Antibody mutations against an Arm DNA-binding domain-containing protein

The target is an Arm DNA-binding domain-containing protein from Cytophagales: MASIDVLLYTSKVLKNGEHPIMVRLIKDRKPKYISVGMSCSKAMWDDKKNLPAKKHPLATEMIIKIERTKTDARRLLMQLEDEKASFTAEEFTKKLKNQVNV

The starting antibody Fv, with heavy (HC) and light (LC) chains each numbered sequentially: VH: QVQLVQSGAEVKKPGASVKVSCRASGYSLTGLAVSWVRQAPGQGLEWMGWIFADIVLTDYSQKLQGRVTMTTDTSTNTVYMELRTLQSDDTAVYYCARGIHDEEDYDYVYGMGVWGQGTTVTVSS VL: DVVMTQSPLSLPVTLGQPASISCRSSQSLLDSDGNNYLNWFQQGPGQSPRRLIYKGSNRASGVPDRFSGSGSGTDFTLKISRVEAEDVGVYYCMQALQTPFTFGGGTKVEIK

A model of the two together, with the target as the first chain:
Amino acid sequence: MASIDVLLYTSKVLKNGEHPIMVRLIKDRKPKYISVGMSCSKAMWDDKKNLPAKKHPLATEMIIKIERTKTDARRLLMQLEDEKASFTAEEFTKKLKNQVNV
Amino acid sequence: QVQLVQSGAEVKKPGASVKVSCRASGYSLTGLAVSWVRQAPGQGLEWMGWIFADIVLTDYSQKLQGRVTMTTDTSTNTVYMELRTLQSDDTAVYYCARGIHDEEDYDYVYGMGVWGQGTTVTVSS
Amino acid sequence: DVVMTQSPLSLPVTLGQPASISCRSSQSLLDSDGNNYLNWFQQGPGQSPRRLIYKGSNRASGVPDRFSGSGSGTDFTLKISRVEAEDVGVYYCMQALQTPFTFGGGTKVEIK
């Protein structure tokens, strides 16, 4: 069974000093990461909620993009499971990127 | 700049345990695998398992299942590998290795792109 | 487990000459995403391994362009176009398609 959550990806430091916000897919004990398309500083990230701090000027926009990315990932995962298709985390990530970019 | 610093050499007797540390200096381990690989004297490389420290997700080689435990201390950015019930054939150099992001290609979190200096563990009677 | 077979086991080379190392896997390493999950590592005498090639043909950062990887599926090759003294050591291929990750037996490169 695959699982989907969100994190601030602090192992990567972007040019502006911030970190990417990522949706994490775990399938067959193997994580893969999908960018939400936004970034956040560590100081403005709430580690307990895995969301931007309430005070972040873009908090609402970030939360909306995070939840949309998670929802799209869940929808695609359910479609693939209903078809009883065998798939890897890499296949899922590629399909999701194609759907989101459309 | 990016370094993994391991704890020092250990000499152990059969039946004992060893706990090797691997501390990341200058960067976060979040979202990257830390693998452990060992090399017996004069032998090749053997993958022992990995840990994703931020979610405490582990996968161990079946050969070592039940004897190995990998843990983290996020306050010190450190990963630990403990091997229990040591025997003489556990004598080896033990390496930690971390995944890395190449600047434009964000897909290889398991890739062992940064290695620690190695920790020699000697098991003798 | 995926079995990785390297050849040759020992490769004496002359400085400035090319070297070629073969790696074969017991099953295809080509994933449905179009990538081959094969790595090459070099271990100098008394040193930790360092990654040379990832995903079959991509050079890791800081690796000289005299190193190249090629192949797909089950058959892979590492080439050194002009061997230098610092290239001595043992070279390992490794599959990273599925756990347990498995290494080839190694190829020892020596200057003759």

All structures and effects described here are model-based predictions, and none has been tested experimentally.

HC Thr58, in CDR-H2, hydrogen-bonds through its backbone to target Arg29. What is your best estimate: does Thr58→Asp strengthen, weaken or preserve binding?

It preserves it, by this estimate. Asp keeps the backbone bond and adds a salt bridge to Arg29, but HC Gly31 and Glu103 lose backbone bonds to target Tyr9 and Lys12, perhaps offsetting the gain. The starting design remains the template, the best design so far, on which each mutant is built.

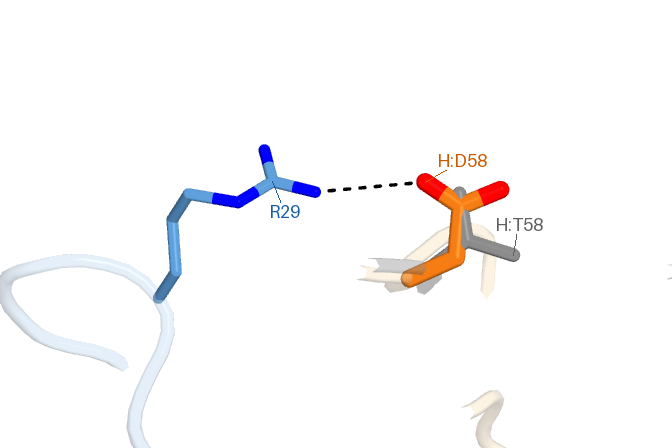
HC Thr58→Asp beside target Arg29, with the old side chain gray, the new one orange and target residues blue. Only one of the repeated predictions is pictured each time, with dashes for its possible hydrogen bonds; the description keeps to bonds found in a majority of the models.

HC Leu29, in CDR-H1, grazes target Ser11, and LC Tyr37, in CDR-L1, grazes target Glu90. Does the HC Leu29→Ile/LC Tyr37→Glu mutant bind less or more avidly than the template?

Less avidly, the model predicts, and it cannot place this mutant with confidence. A new carboxylate might repel Glu90, or Ile might disturb its loop, but the effects cannot be separated. Both mutations are dropped.

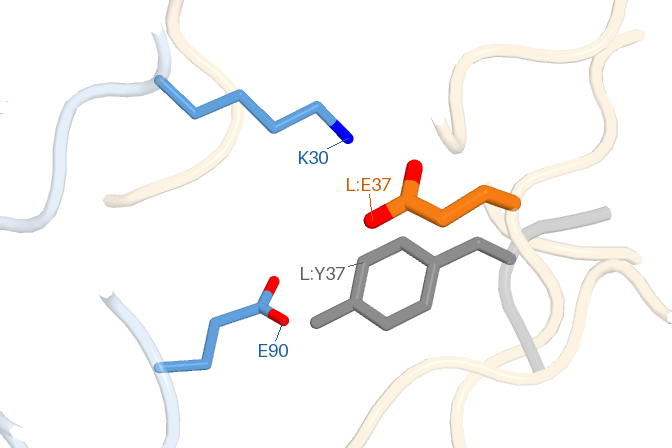
LC Tyr37→Glu with target Lys30 and Glu90.

HC Tyr110, in CDR-H3, rests against target Lys30. Could Tyr110→Asp weaken the interaction?

Unlikely; predicted binding stays similar. Asp forms no lasting target contact, despite a charge that could suit lysine. The ring therefore seems dispensable, but the template is unchanged.

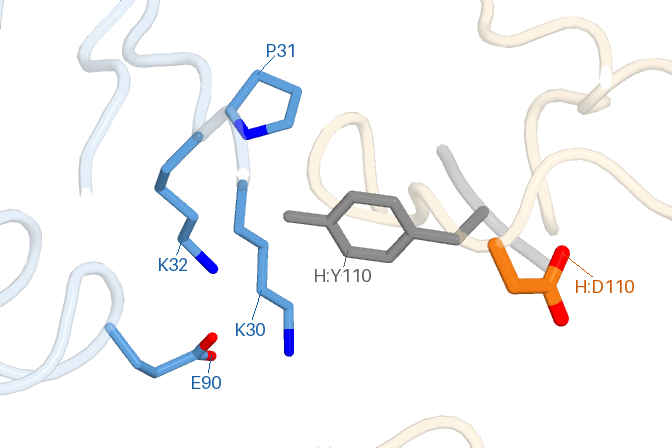
HC Tyr110→Asp with target Lys30, Pro31, Lys32 and Glu90.

HC Leu32, in CDR-H1, lies against target Ser11, and HC Ile55, in CDR-H2, against target Arg24. Would you expect Leu32→Phe/Ile55→Trp to strengthen, weaken or preserve binding?

It weakens it greatly, by this estimate, and no reliable binding arrangement emerges. Aromatic rings may be too bulky where the smaller aliphatic side chains fit, although either mutation alone could be responsible. Neither is kept.

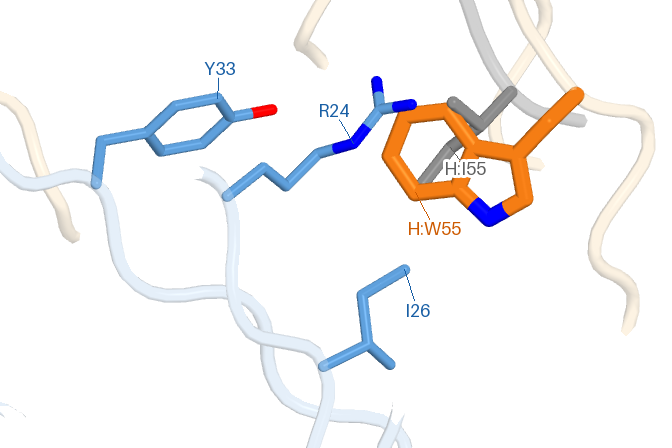
HC Ile55→Trp with target Arg24, Ile26 and Tyr33.

HC Gly31, in CDR-H1, makes backbone hydrogen bonds to target Tyr9 and Tyr33. Is the Gly31→Leu mutant a less or more avid binder than the template?

Far less avid, according to the prediction, and its position on the target is uncertain. Glycine probably lets the loop approach closely or adopt a bend that leucine cannot, so it stays.

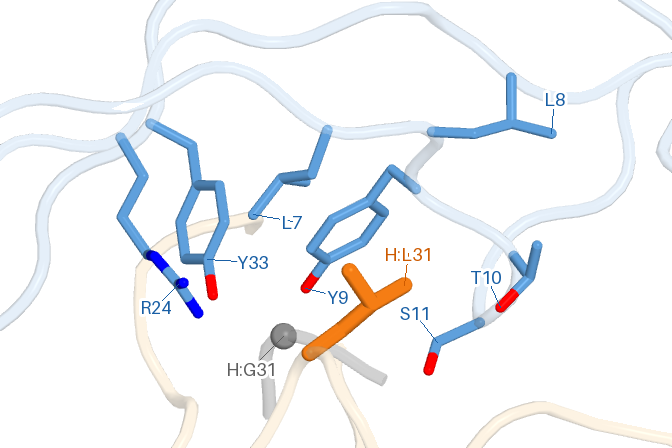
HC Gly31→Leu with target residues Leu7 through Ser11, Arg24 and Tyr33.

In CDR-H3, HC Glu104 has no persistent target contact, and HC Asp107 only brushes target Lys32. Could Glu104→Asp/Asp107→Asn weaken the interaction?

Unlikely; the model says it should strengthen it. Asp104 forms a salt bridge with target Lys12, while Asn107 lies against target Lys32 and Tyr33 and hydrogen-bonds to the Tyr33 backbone. The shorter acid may aim its charge better, and the amide, unlike a carboxylate, can donate a hydrogen bond. Neither can be credited alone, and the double mutant becomes the template.

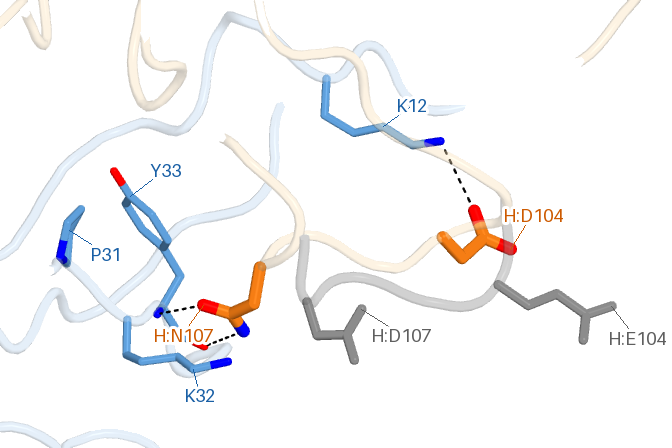
HC Glu104→Asp/Asp107→Asn with target Lys12, Pro31, Lys32 and Tyr33.

HC Tyr106, in CDR-H3, now covers target Tyr9, Lys12, Pro20 and Met22, and its backbone hydrogen-bonds to Tyr9. By your estimate, does Tyr106→Ser strengthen, weaken or preserve binding?

It weakens it, as modelled. Serine keeps the backbone bond but loses all the packing, which suggests that this largely nonpolar patch needs a broad side chain. Tyrosine is retained.

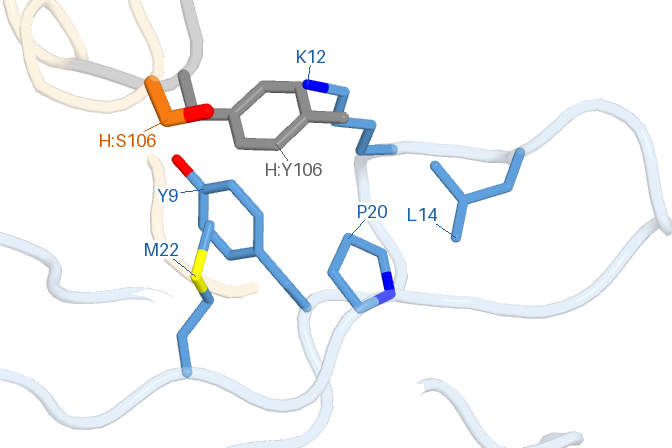
HC Tyr106→Ser with target Tyr9, Lys12, Leu14, Pro20 and Met22.

HC Asp54, in CDR-H2, forms a salt bridge with target Arg24. Can you tell whether the Asp54→Gln mutant binds less or more avidly than the template?

Much less avidly, in the prediction, which yields no trustworthy complex. Glutamine is neutral and longer, so it probably sacrifices both the charge pairing and the fit against Arg24. Asp54 stays.

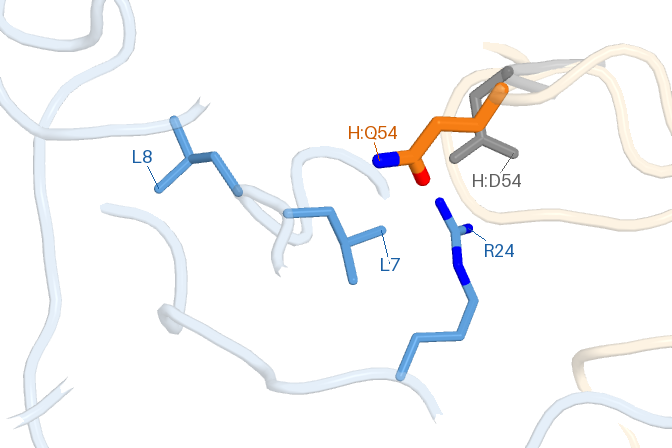
HC Asp54→Gln, overlaid on the template's pose, with target Leu7, Leu8 and Arg24.

HC His101, in CDR-H3, nestles against target Tyr9, Ser11 and Lys12 and hydrogen-bonds to Ser11. Could His101→Asp weaken the interaction?

Yes, the model indicates that it likely does. Asp still touches Tyr9 and gains a salt bridge to Lys12, but it lets go of Ser11, and HC Tyr106 loses its backbone bond to Tyr9. The ring's shape and hydrogen bonding appear to be worth more than another charge pair, and histidine remains.

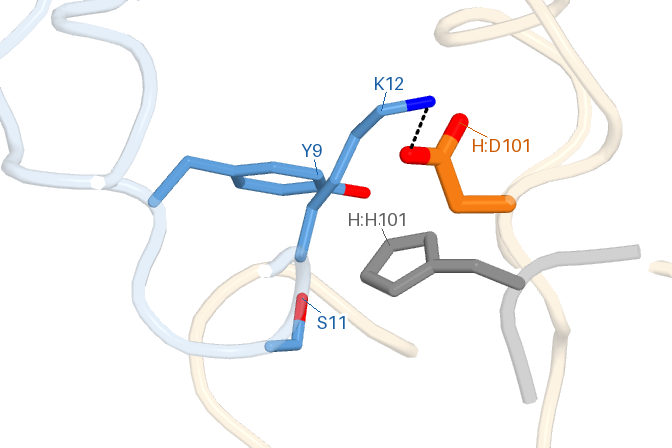
HC His101→Asp with target Tyr9, Ser11 and Lys12.

HC Thr30, in CDR-H1, hydrogen-bonds to target Thr10 and, through its backbone, to target Ser11. What would you estimate for Thr30→Val: stronger, weaker or preserved binding?

Stronger, by this estimate. Valine keeps the backbone bond and gives up the bond to Thr10, so the contacts do not explain the gain. It has nearly the shape of threonine, and may be easier to bury without a hydroxyl. This mutant is the new template.

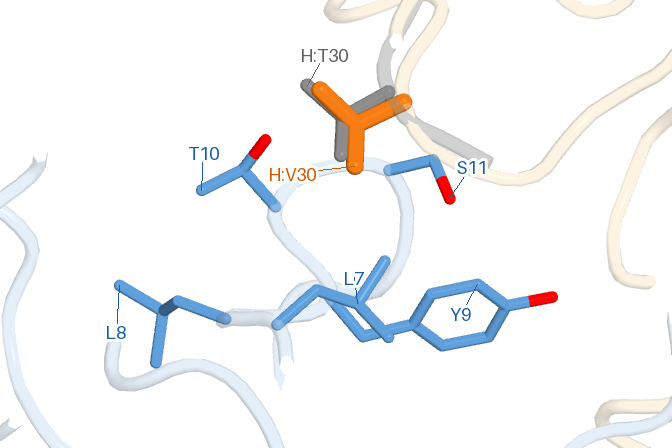
HC Thr30→Val with target residues Leu7 through Ser11.

HC Leu57, in CDR-H2, leans on target Arg29. Does the Leu57→Met mutant bind less or more avidly than the template?

About equally avidly, the model suggests. The flexible methionine reaches target Ile26 and Pro31 as well as Arg29. Meanwhile LC Asp33 comes up against the similarly charged target Glu90, which may cancel any benefit. The template keeps leucine.

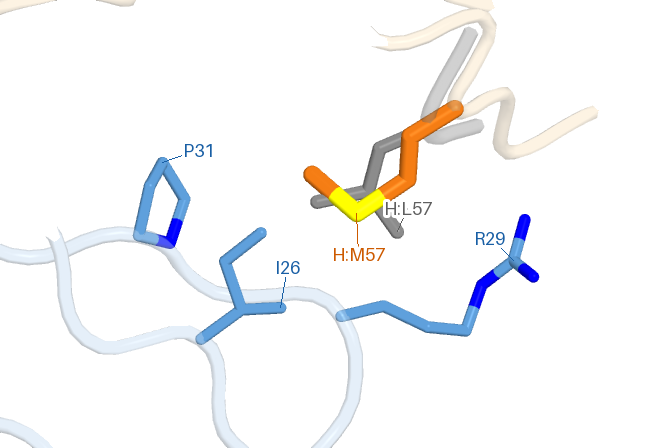
HC Leu57→Met with target Ile26, Arg29 and Pro31.

HC Val109, in CDR-H3, sits against target Tyr33. Could Val109→Tyr weaken the interaction?

Unlikely; it is predicted to strengthen it. Tyrosine keeps the Tyr33 contact, extends over target Pro31 and hydrogen-bonds to the Pro31 backbone. Elsewhere, HC His101 gains a hydrogen bond to target Tyr9, while HC Tyr106 loses its backbone bond to Tyr9 and its contact with target Pro20. There seems to be room along this strand for a larger ring with a polar tip. The mutation joins the template.

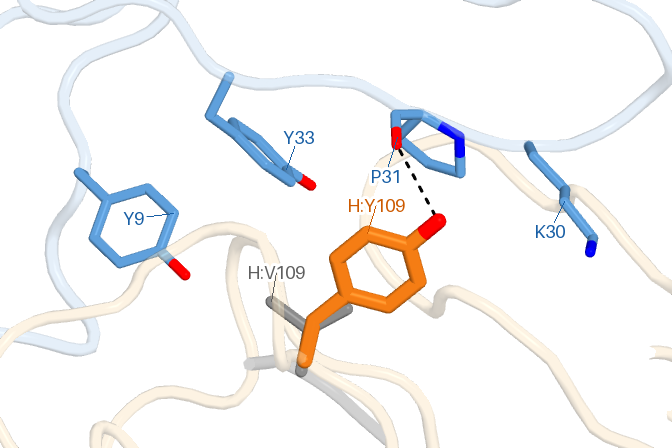
HC Val109→Tyr with target Tyr9, Lys30, Pro31 and Tyr33.

In this template, HC Leu57 touches target Ile26, Arg29 and Pro31. Would you expect Leu57→Met to strengthen, weaken or preserve binding in this setting?

It preserves it, by this estimate. Methionine meets the same residues as leucine, so either hydrophobic side chain appears adequate. Leucine stays.

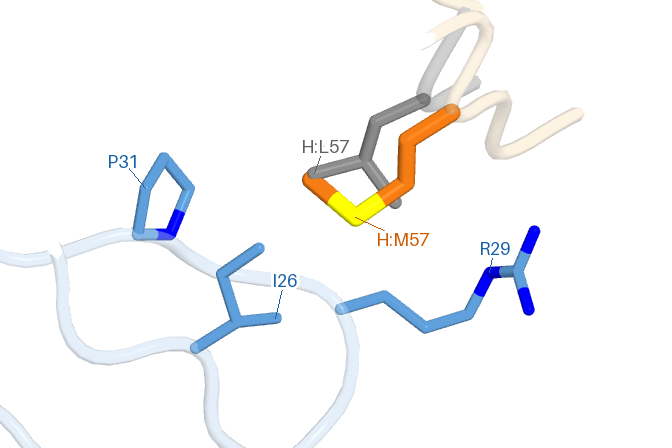
HC Leu57→Met in the Tyr109 template, with target Ile26, Arg29 and Pro31.

HC Glu103, in CDR-H3, now has no consistent contact with the target. Does the Glu103→Asp mutant bind less or more avidly than the template?

About equally avidly, as computed. Asp finds no partner either, so shortening the acid probably changes little at the interface. The mutation is not carried forward.

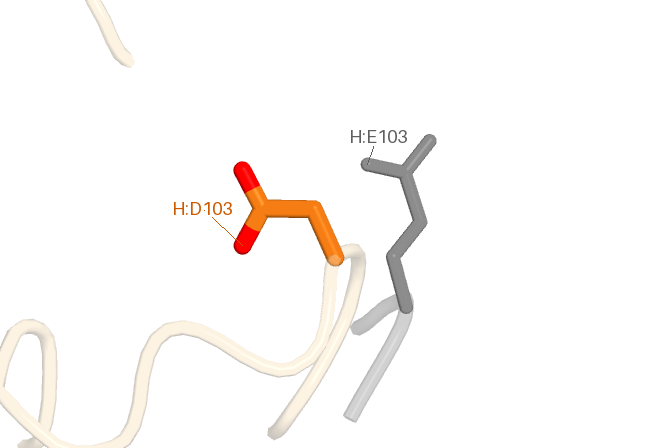
HC Glu103→Asp, with no target residue near enough to be drawn.

HC Thr58 now makes only glancing contact with target Arg29. Could Thr58→Ser weaken the interaction?

Unlikely; modelled binding should stay similar. Serine makes a backbone hydrogen bond to Arg29, as aspartate did. Because Thr, Asp and Ser fare alike, the side chain seems to matter little here, and the template keeps threonine.

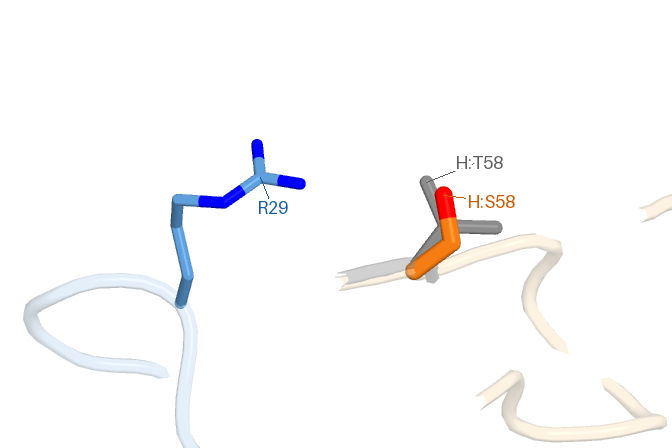
HC Thr58→Ser with target Arg29.

HC Leu29 still just grazes target Ser11. What is your best estimate: does Leu29→Lys strengthen, weaken or preserve binding?

It weakens it sharply, by this estimate. Lysine grazes Ser11 too, so target contacts do not account for the drop. This position often points inward to support CDR-H1, where a charge would be costly. A need for a snug fit there would also be consistent with the earlier Ile-containing mutant, although that carried a second mutation. Leucine is kept.

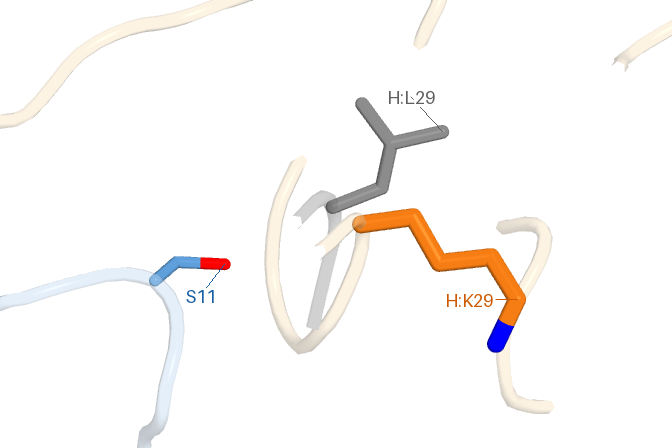
HC Leu29→Lys with target Ser11.

The best design overall carries HC Thr30→Val/Glu104→Asp/Asp107→Asn/Val109→Tyr. It is predicted to bind far better than the starting antibody, with moderate confidence in the modelled interface.

Its sequence is: VH: QVQLVQSGAEVKKPGASVKVSCRASGYSLVGLAVSWVRQAPGQGLEWMGWIFADIVLTDYSQKLQGRVTMTTDTSTNTVYMELRTLQSDDTAVYYCARGIHDEDDYNYYYGMGVWGQGTTVTVSS VL: DVVMTQSPLSLPVTLGQPASISCRSSQSLLDSDGNNYLNWFQQGPGQSPRRLIYKGSNRASGVPDRFSGSGSGTDFTLKISRVEAEDVGVYYCMQALQTPFTFGGGTKVEIK

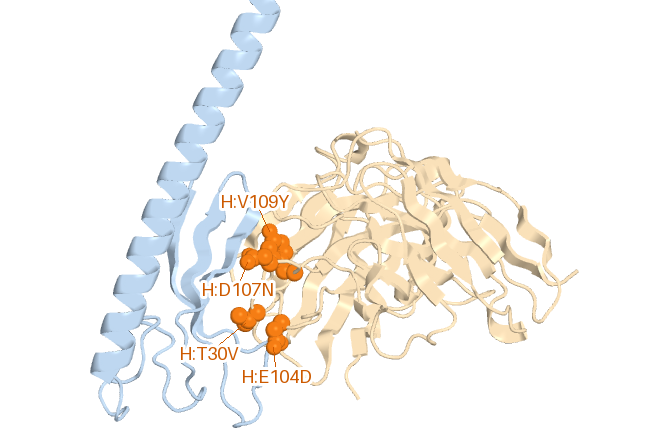
The whole final complex, with the target pale blue, the antibody pale orange and the side chains that differ from the start as orange spheres.

The predictions favor a binder whose heavy-chain loops hold the target's Tyr9 to Lys12 loop, Arg24, and the strand from Pro31 to Tyr33. At the target loop, they favor valine over threonine at HC 30, glycine at HC 31, histidine at HC 101, and a broad tyrosine at HC 106 that also reaches target Met22. Target Arg24 is best met by a short acid, HC Asp54, with HC Ile55 alongside. The strand suits side chains that both pack and hydrogen-bond to its backbone, as HC Tyr109 and Asn107 do, although Asn107 is favored only as a pair with HC Asp104, the partner of target Lys12.

HC 57, 58, 103 and 110 appear to tolerate the substitutions tried, and an added salt bridge is not enough to guarantee a predicted gain. The predictions argue against bulk at HC 31, a positive charge at HC 29, glutamine in place of HC Asp54, and giving up the rings at HC 101 and 106. They also disfavor the combinations HC Leu32→Phe/Ile55→Trp and HC Leu29→Ile/LC Tyr37→Glu.